The target was bacterial peptide deformylase: MAILPIYTYGAEVLKKTAKPVKAVSDELRELIDDMFETMYQANGIGLAAPQVGVSLRLLVADISMIEEYAETAPMVIINPQILSTRGEATMEEGCLSIPGVRETVTRPKLITLKYRDENFEEHIEEIDGLMSRVIQHELDHLNGELFVEKLDSKTRRDLKEELEAIKRGDVEAEYELAEK

The starting design was a 93-residue minibinder: MKEKGYAQLKLWLVNVYSKSSEEEAKRRFRKFLDNHPFVKKFLKKVFGLDPDNPEDFEKIFEIFAKLRELVEKGMTKEELSEFLDEIVEEALR

The site on the target combined a helical face bearing Asp33, Glu37, Tyr40 and Gln41 with loop residues Met1, Asn43 and much of the stretch from Asp62 to Pro74. It was an acidic surface interrupted by nonpolar side chains such as Met65 and Ala70. All structures and effects on binding described here came from computation, not experiment. Each mutant was built on the best binder so far, called the parent.

The first mutant changed tyrosine 17 to methionine and arginine 28 to lysine. Tyr17, in a loop, had no steady contact, while Arg28, on helix 2, formed salt bridges with the target's Glu67 and Glu71 and lay against Ala70. The mutant was predicted to outperform the starting design and became the parent. Lys28 kept the Glu67 bridge and packed against Ala70 and Glu71, and Met17 made no steady contact. The binder's Gln8 switched a hydrogen bond from target Asp62 to Tyr40. These contacts did not clearly explain the gain.

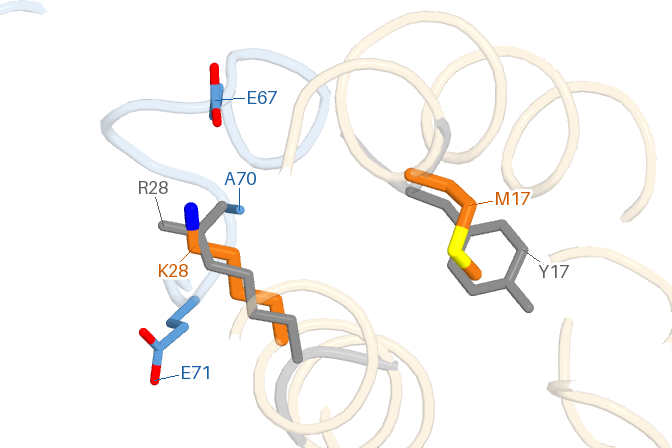
Arginine 28 to lysine and tyrosine 17 to methionine, with target Glu67, Ala70 and Glu71 (old side chains gray, new ones orange, target residues blue). Here and below, any dashes link polar atoms that lie close in one sampled model; the text counts only contacts that most of the models share.

Next came leucine 11 to serine and tryptophan 12 to isoleucine, both on helix 1. Leu11 had nestled against the target's Tyr40, Asn43 and Met65, and Trp12 had hydrogen-bonded to the Ser64 backbone. Engagement was expected to be severely impaired. No reliable binding arrangement emerged, plausibly because serine offers little nonpolar surface and isoleucine lacks tryptophan's hydrogen-bonding ring NH.

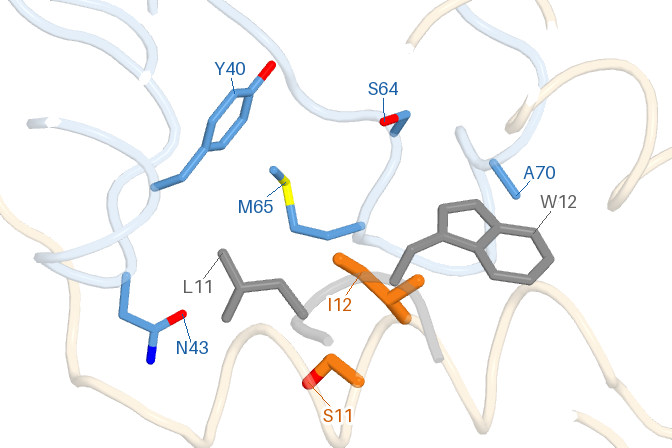
Leucine 11 to serine and tryptophan 12 to isoleucine, overlaid on the parent's pose, with target Tyr40, Asn43, Ser64 and Met65.

Lysine 28 to arginine was then paired with phenylalanine 38 to glutamate. Lys28 had bridged to the target's Glu67, and Phe38, on helix 3, had grazed Asp33. Per the model, affinity probably fell sharply, and the binder could not be placed with confidence. Since the starting design had accommodated Arg28, repulsion between Glu38 and the target's Asp33 was the likelier cause.

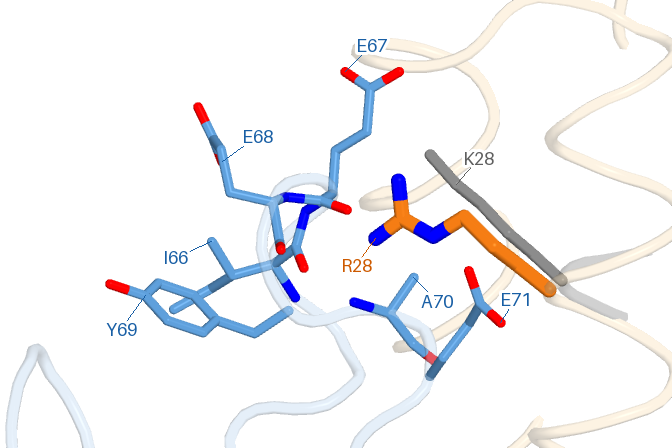
Lysine 28 to arginine, overlaid on the parent's pose, with target Glu67, Ala70 and Glu71.

Another mutant combined glutamine 8 to proline with valine 39 to serine. Gln8, on helix 1, had packed against and hydrogen-bonded to the target's Tyr40, while Val39, on helix 3, had no lasting contact. The calculations indicated that the pair favored complex formation, and both were carried forward. Pro8 kept only the packing, Ser39 gained no partner, and the binder's His36 lost a hydrogen bond to target Ser64, so the contacts left the improvement unexplained.

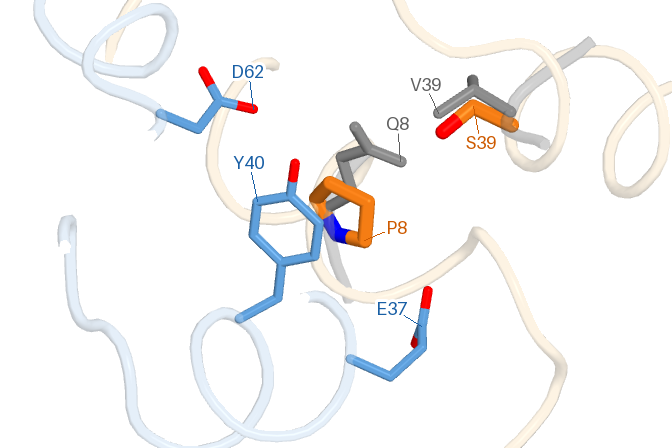
Glutamine 8 to proline and valine 39 to serine, with target Glu37, Tyr40 and Asp62.

Leucine 11 to threonine came with asparagine 15 to leucine. Leu11 had rested on the target's Tyr40 and Asn43, while Asn15, also on helix 1, had brushed Met65 and Glu67. This mutant was predicted to perform far worse than the parent. The binder shifted, with Thr11 hydrogen-bonding to Asn43 and touching Met65 but leaving Tyr40, and Leu15 only skimming Met65. A new polar bond apparently could not make up for the lost packing.

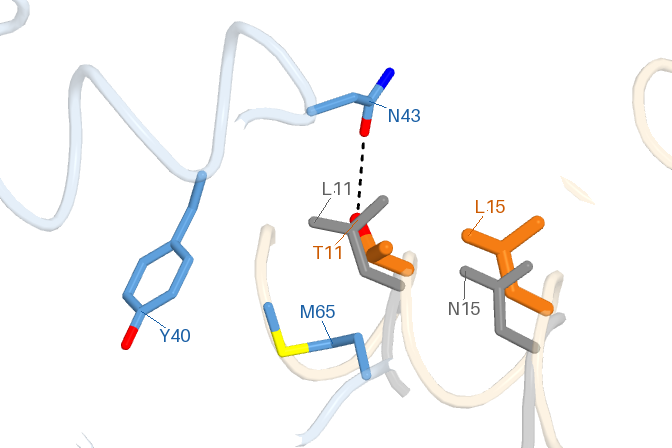
Leucine 11 to threonine and asparagine 15 to leucine, with target Tyr40, Asn43 and Met65.

Valine 16 to isoleucine and lysine 19 to arginine followed. Val16, on helix 1, had touched the target's Met65, Glu67 and Ala70, and the loop residue Lys19 had leaned on Glu67. Engagement was expected to be preserved, and the parent was kept. Ile16 retained valine's partners. Arg19 formed a salt bridge with Glu67 as the binder's Lys28 and Ser20 lost their bonds to it, suggesting a roughly even trade.

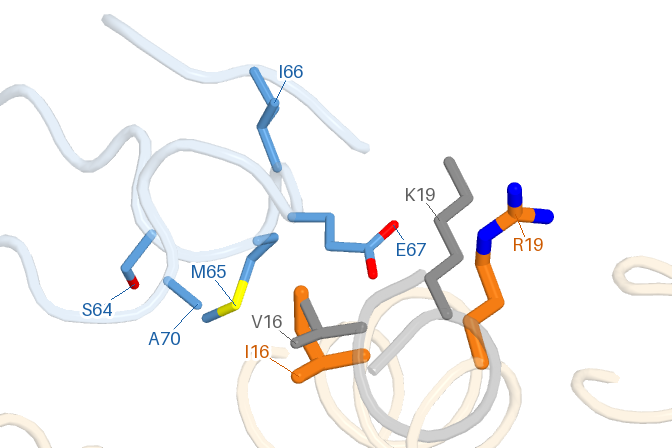
Valine 16 to isoleucine and lysine 19 to arginine, with target Met65, Glu67 and Ala70.

Valine 16 to alanine was tried alongside lysine 31 to tyrosine. Val16 had covered the target's Met65 and Ala70, and Lys31, on helix 2, had lain against Glu71. The model pointed to a large drop in affinity. The binder moved, leaving Ala16 without steady contact, putting Tyr31 against target Glu37 and breaking the salt bridge from its Lys4 to target Asp33. Lost bulk at 16 or lost charge at 31 could have been responsible.

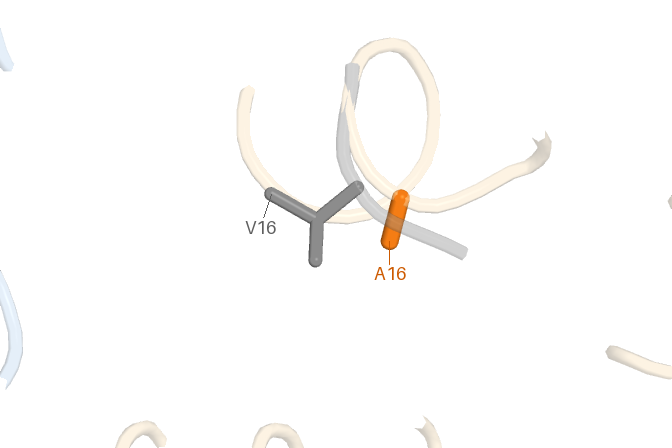
Valine 16 to alanine, with the parent overlaid on the new pose and no target residue near enough to draw.

Lysine 28 to arginine returned, now with phenylalanine 38 to tryptophan. Lys28 had paired with the target's Glu67, and Phe38 had packed against Asp33. The calculations found the pair neutral toward complex formation, so the parent stayed. Arg28 added a bridge to Glu71, perhaps offset as the binder's Val16 and Ser20 let go of Glu67, and Trp38 hardly reached Asp33. This tolerance of arginine again cast suspicion on Glu38 in the earlier pairing.

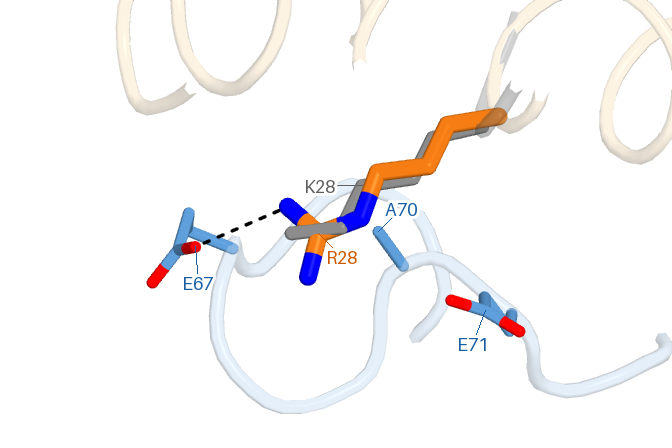
Lysine 28 to arginine, with target Glu67, Ala70 and Glu71.

The next mutant carried arginine 27 to alanine and phenylalanine 38 to glycine. Arg27, on helix 2, had formed a salt bridge with the target's Glu71, and Phe38 had touched Asp33. Its predicted performance was far below the parent's, with no dependable pose. Alanine removed a complementary charge, and glycine may have loosened helix 3.

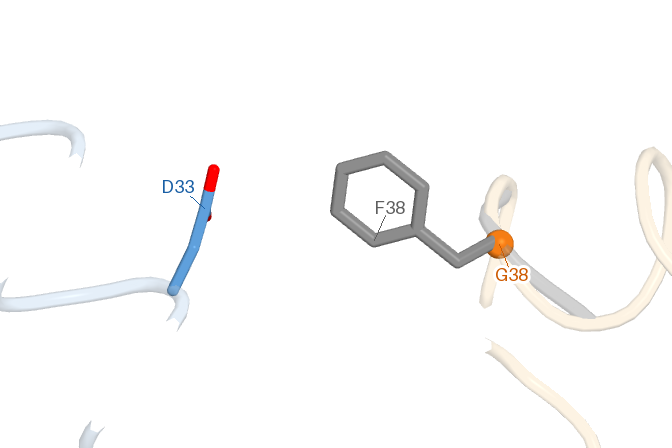
Phenylalanine 38 to glycine, overlaid on the parent's pose, with target Asp33.

Arginine 27 to phenylalanine was combined with histidine 36 to asparagine. Arg27 had bridged to the target's Glu71, while His36, in a loop, had hydrogen-bonded to Asp62 and packed against Pro74. Engagement was expected to be greatly weakened. Phe27 still touched Glu71 but could not pair with its charge, and Asn36 merely brushed Tyr40 and Met65. Losing either polar anchor may have mattered.

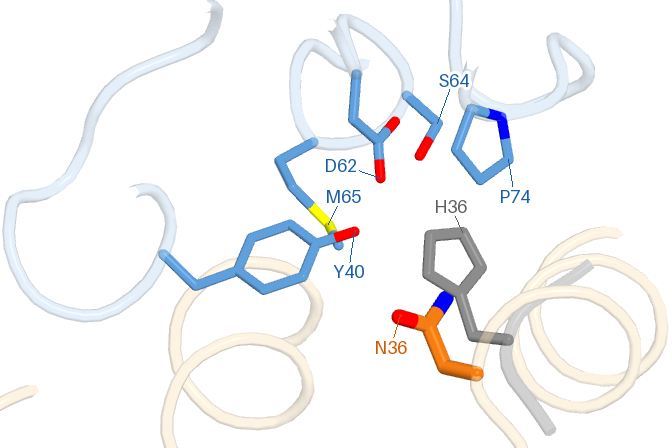
Histidine 36 to asparagine, with target Tyr40, Asp62, Met65 and Pro74.

Then came lysine 4 to arginine and phenylalanine 32 to tyrosine. Lys4, in a loop, had touched the target's Met1 and bridged to Asp33, and Phe32, on helix 2, had grazed Ser64. Per the model, affinity probably did not change, and neither substitution was retained. Arg4 added a bridge to Asp34, while Tyr32 remained marginal. Exposed salt bridges compete with water, which may explain why the extra one brought no clear benefit.

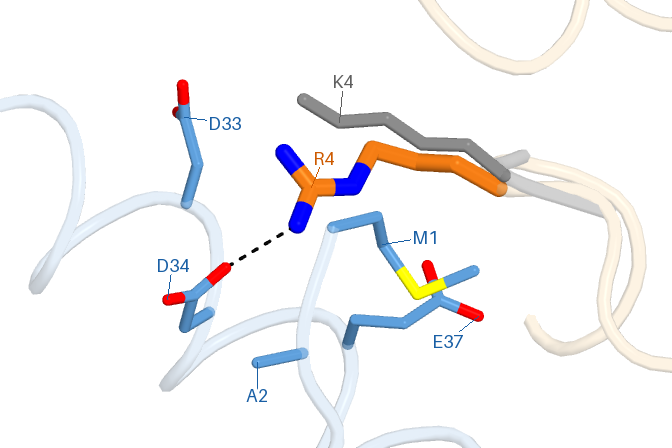
Lysine 4 to arginine, with target Met1, Asp33 and Asp34.

Proline 8 to glutamine, a reversion, accompanied phenylalanine 38 to glutamine. Pro8 had rested on the target's Tyr40, and Phe38 on Asp33. The calculations indicated that this mutant favored complex formation, and it became the parent. Gln8 still packed against Tyr40, Gln38 had no steady contact, and the binder's Asn35 gained a hydrogen bond to the target's Glu71 backbone. Glutamine suits a helix better than proline, and may suit acidic surroundings better than phenylalanine, but neither effect was isolated.

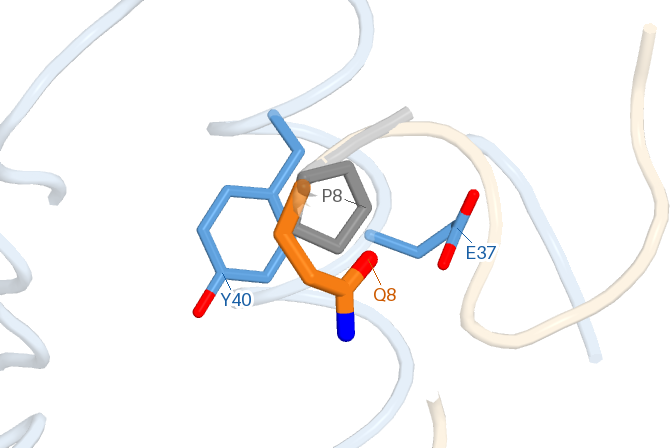
Proline 8 to glutamine, with target Glu37 and Tyr40.

Leucine 11 to histidine was tested with tryptophan 12 to phenylalanine. Leu11 had sat among the target's Tyr40, Asn43 and Met65, while Trp12 had bonded to the Ser64 backbone and touched Ala70. The mutant was predicted to perform worse than the parent. His11 hydrogen-bonded to Asn43 and the Tyr40 backbone, but Phe12, lacking a donor, only skimmed Ser64, Met65 and Ala70. The new bonds seemingly did not repay the loss of leucine's fit and tryptophan's grip.

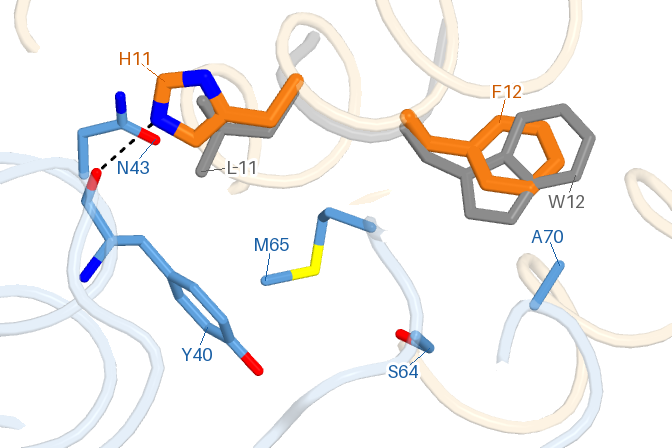
Leucine 11 to histidine and tryptophan 12 to phenylalanine, with target Tyr40, Asn43, Ser64, Met65 and Ala70.

Alanine 7 to lysine and asparagine 15 to valine both altered helix 1. Ala7 had packed against the target's Tyr40, and Asn15 had lightly touched Met65 and Glu67. Engagement was expected to suffer badly, and no credible pose was found. Lysine may have crowded Tyr40, or valine may have been a poor neighbor for Glu67.

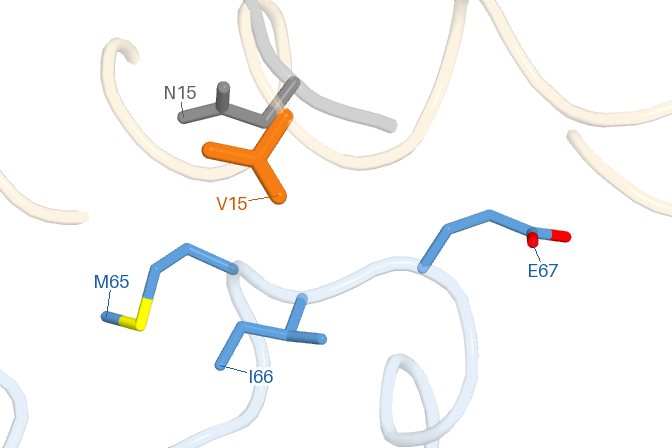
Asparagine 15 to valine, overlaid on the parent's pose, with target Met65, Ile66 and Glu67.

Asparagine 15 to leucine reappeared with asparagine 35 to histidine. Asn15 had bordered the target's Met65 and Glu67, while Asn35, on helix 2, had hydrogen-bonded to the backbone of Glu71 and Thr72 and touched Ala73. Modelled affinity fell steeply, and the binder's placement was uncertain. Histidine may not have matched the amide's bonding geometry, though Leu15 had also featured in an earlier setback.

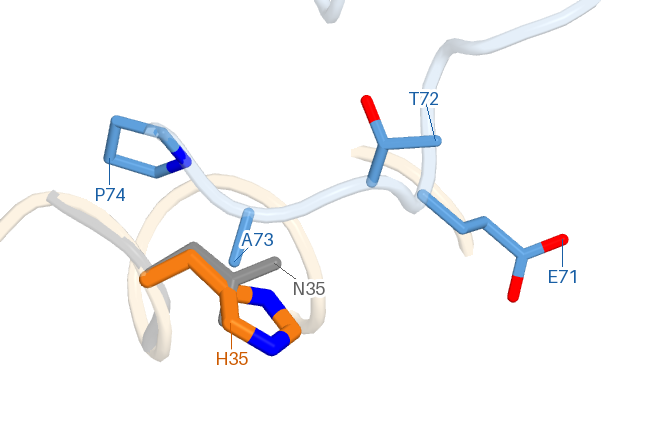
Asparagine 35 to histidine, overlaid on the parent's pose, with target Glu71 to Pro74.

Alanine 7 to valine was joined by asparagine 35 to tyrosine. Ala7 had adjoined the target's Tyr40, and Asn35 had held the backbone of Glu71 and Thr72. The calculations indicated that the pair strongly disfavored complex formation, yielding no trustworthy pose. Both substitutions added bulk where the fit was probably already close.

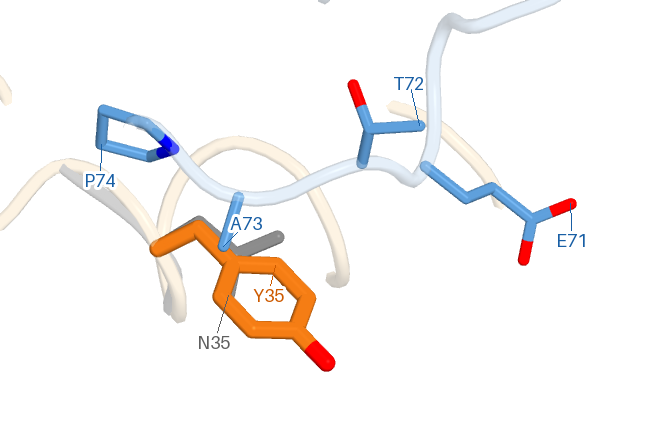
Asparagine 35 to tyrosine, overlaid on the parent's pose, with target Glu71 to Pro74.

Leucine 11 to valine was paired with asparagine 35 to threonine. Leu11 had spanned the target's Tyr40, Asn43 and Met65, and Asn35 had bonded to the Glu71 and Thr72 backbone. The mutant was predicted to fall short of the parent. Val11 reached only Met65, and Thr35 touched Ala73 without the hydrogen bonds. Both side chains appeared too short to do their predecessors' work.

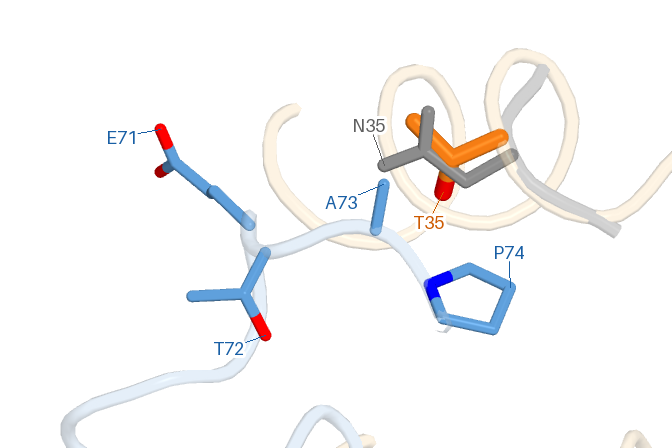
Asparagine 35 to threonine, with target Glu71 to Pro74.

The best design overall was therefore the mutant that restored Gln8 and introduced Gln38: MKEKGYAQLKLWLVNVMSKSSEEEAKRKFRKFLDNHPQSKKFLKKVFGLDPDNPEDFEKIFEIFAKLRELVEKGMTKEELSEFLDEIVEEALR

It differed from the start by Met17, Lys28, Gln38 and Ser39, and was predicted to bind far better, with a confidently modelled interface. Of these residues, only Lys28 steadily touched the target.

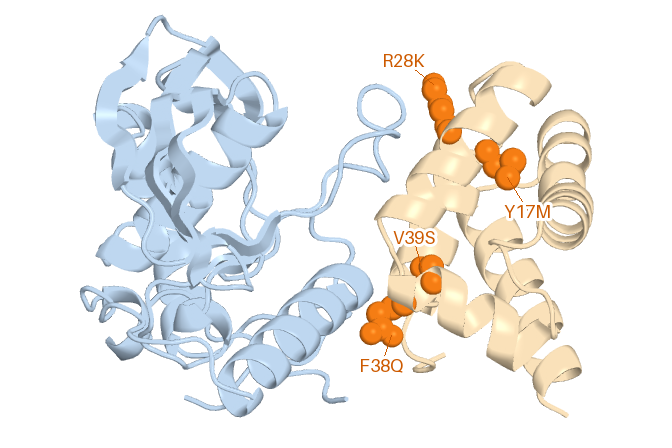
The final complex, with the target pale blue, the binder pale orange and side chains differing from the start as orange spheres.

Because substitutions came in pairs, preferences at single positions remained inferences. The predictions favored a snug helix 1: small Ala7 against the target's Tyr40, Leu11 among Tyr40, Asn43 and Met65, Trp12 bonding to the Ser64 backbone, and valine or isoleucine at 16 over Met65 and Ala70. They also favored positive side chains at binder positions 4, 27 and 28, facing the target's Asp33, Glu71 and Glu67, together with Lys31 beside Glu71. Asn35 on the target's Glu71 and Thr72 backbone and His36 at Asp62 supplied the preferred polar anchors.

The predictions argued against enlarging position 7, shortening 11 or 16, making 15 hydrophobic, removing the charge at 27, replacing Trp12, Asn35 or His36, and putting glutamate or glycine at 38. Mutants that added salt bridges or hydrogen bonds were often no better, so the model favored preserving the close fit over simply adding polar contacts.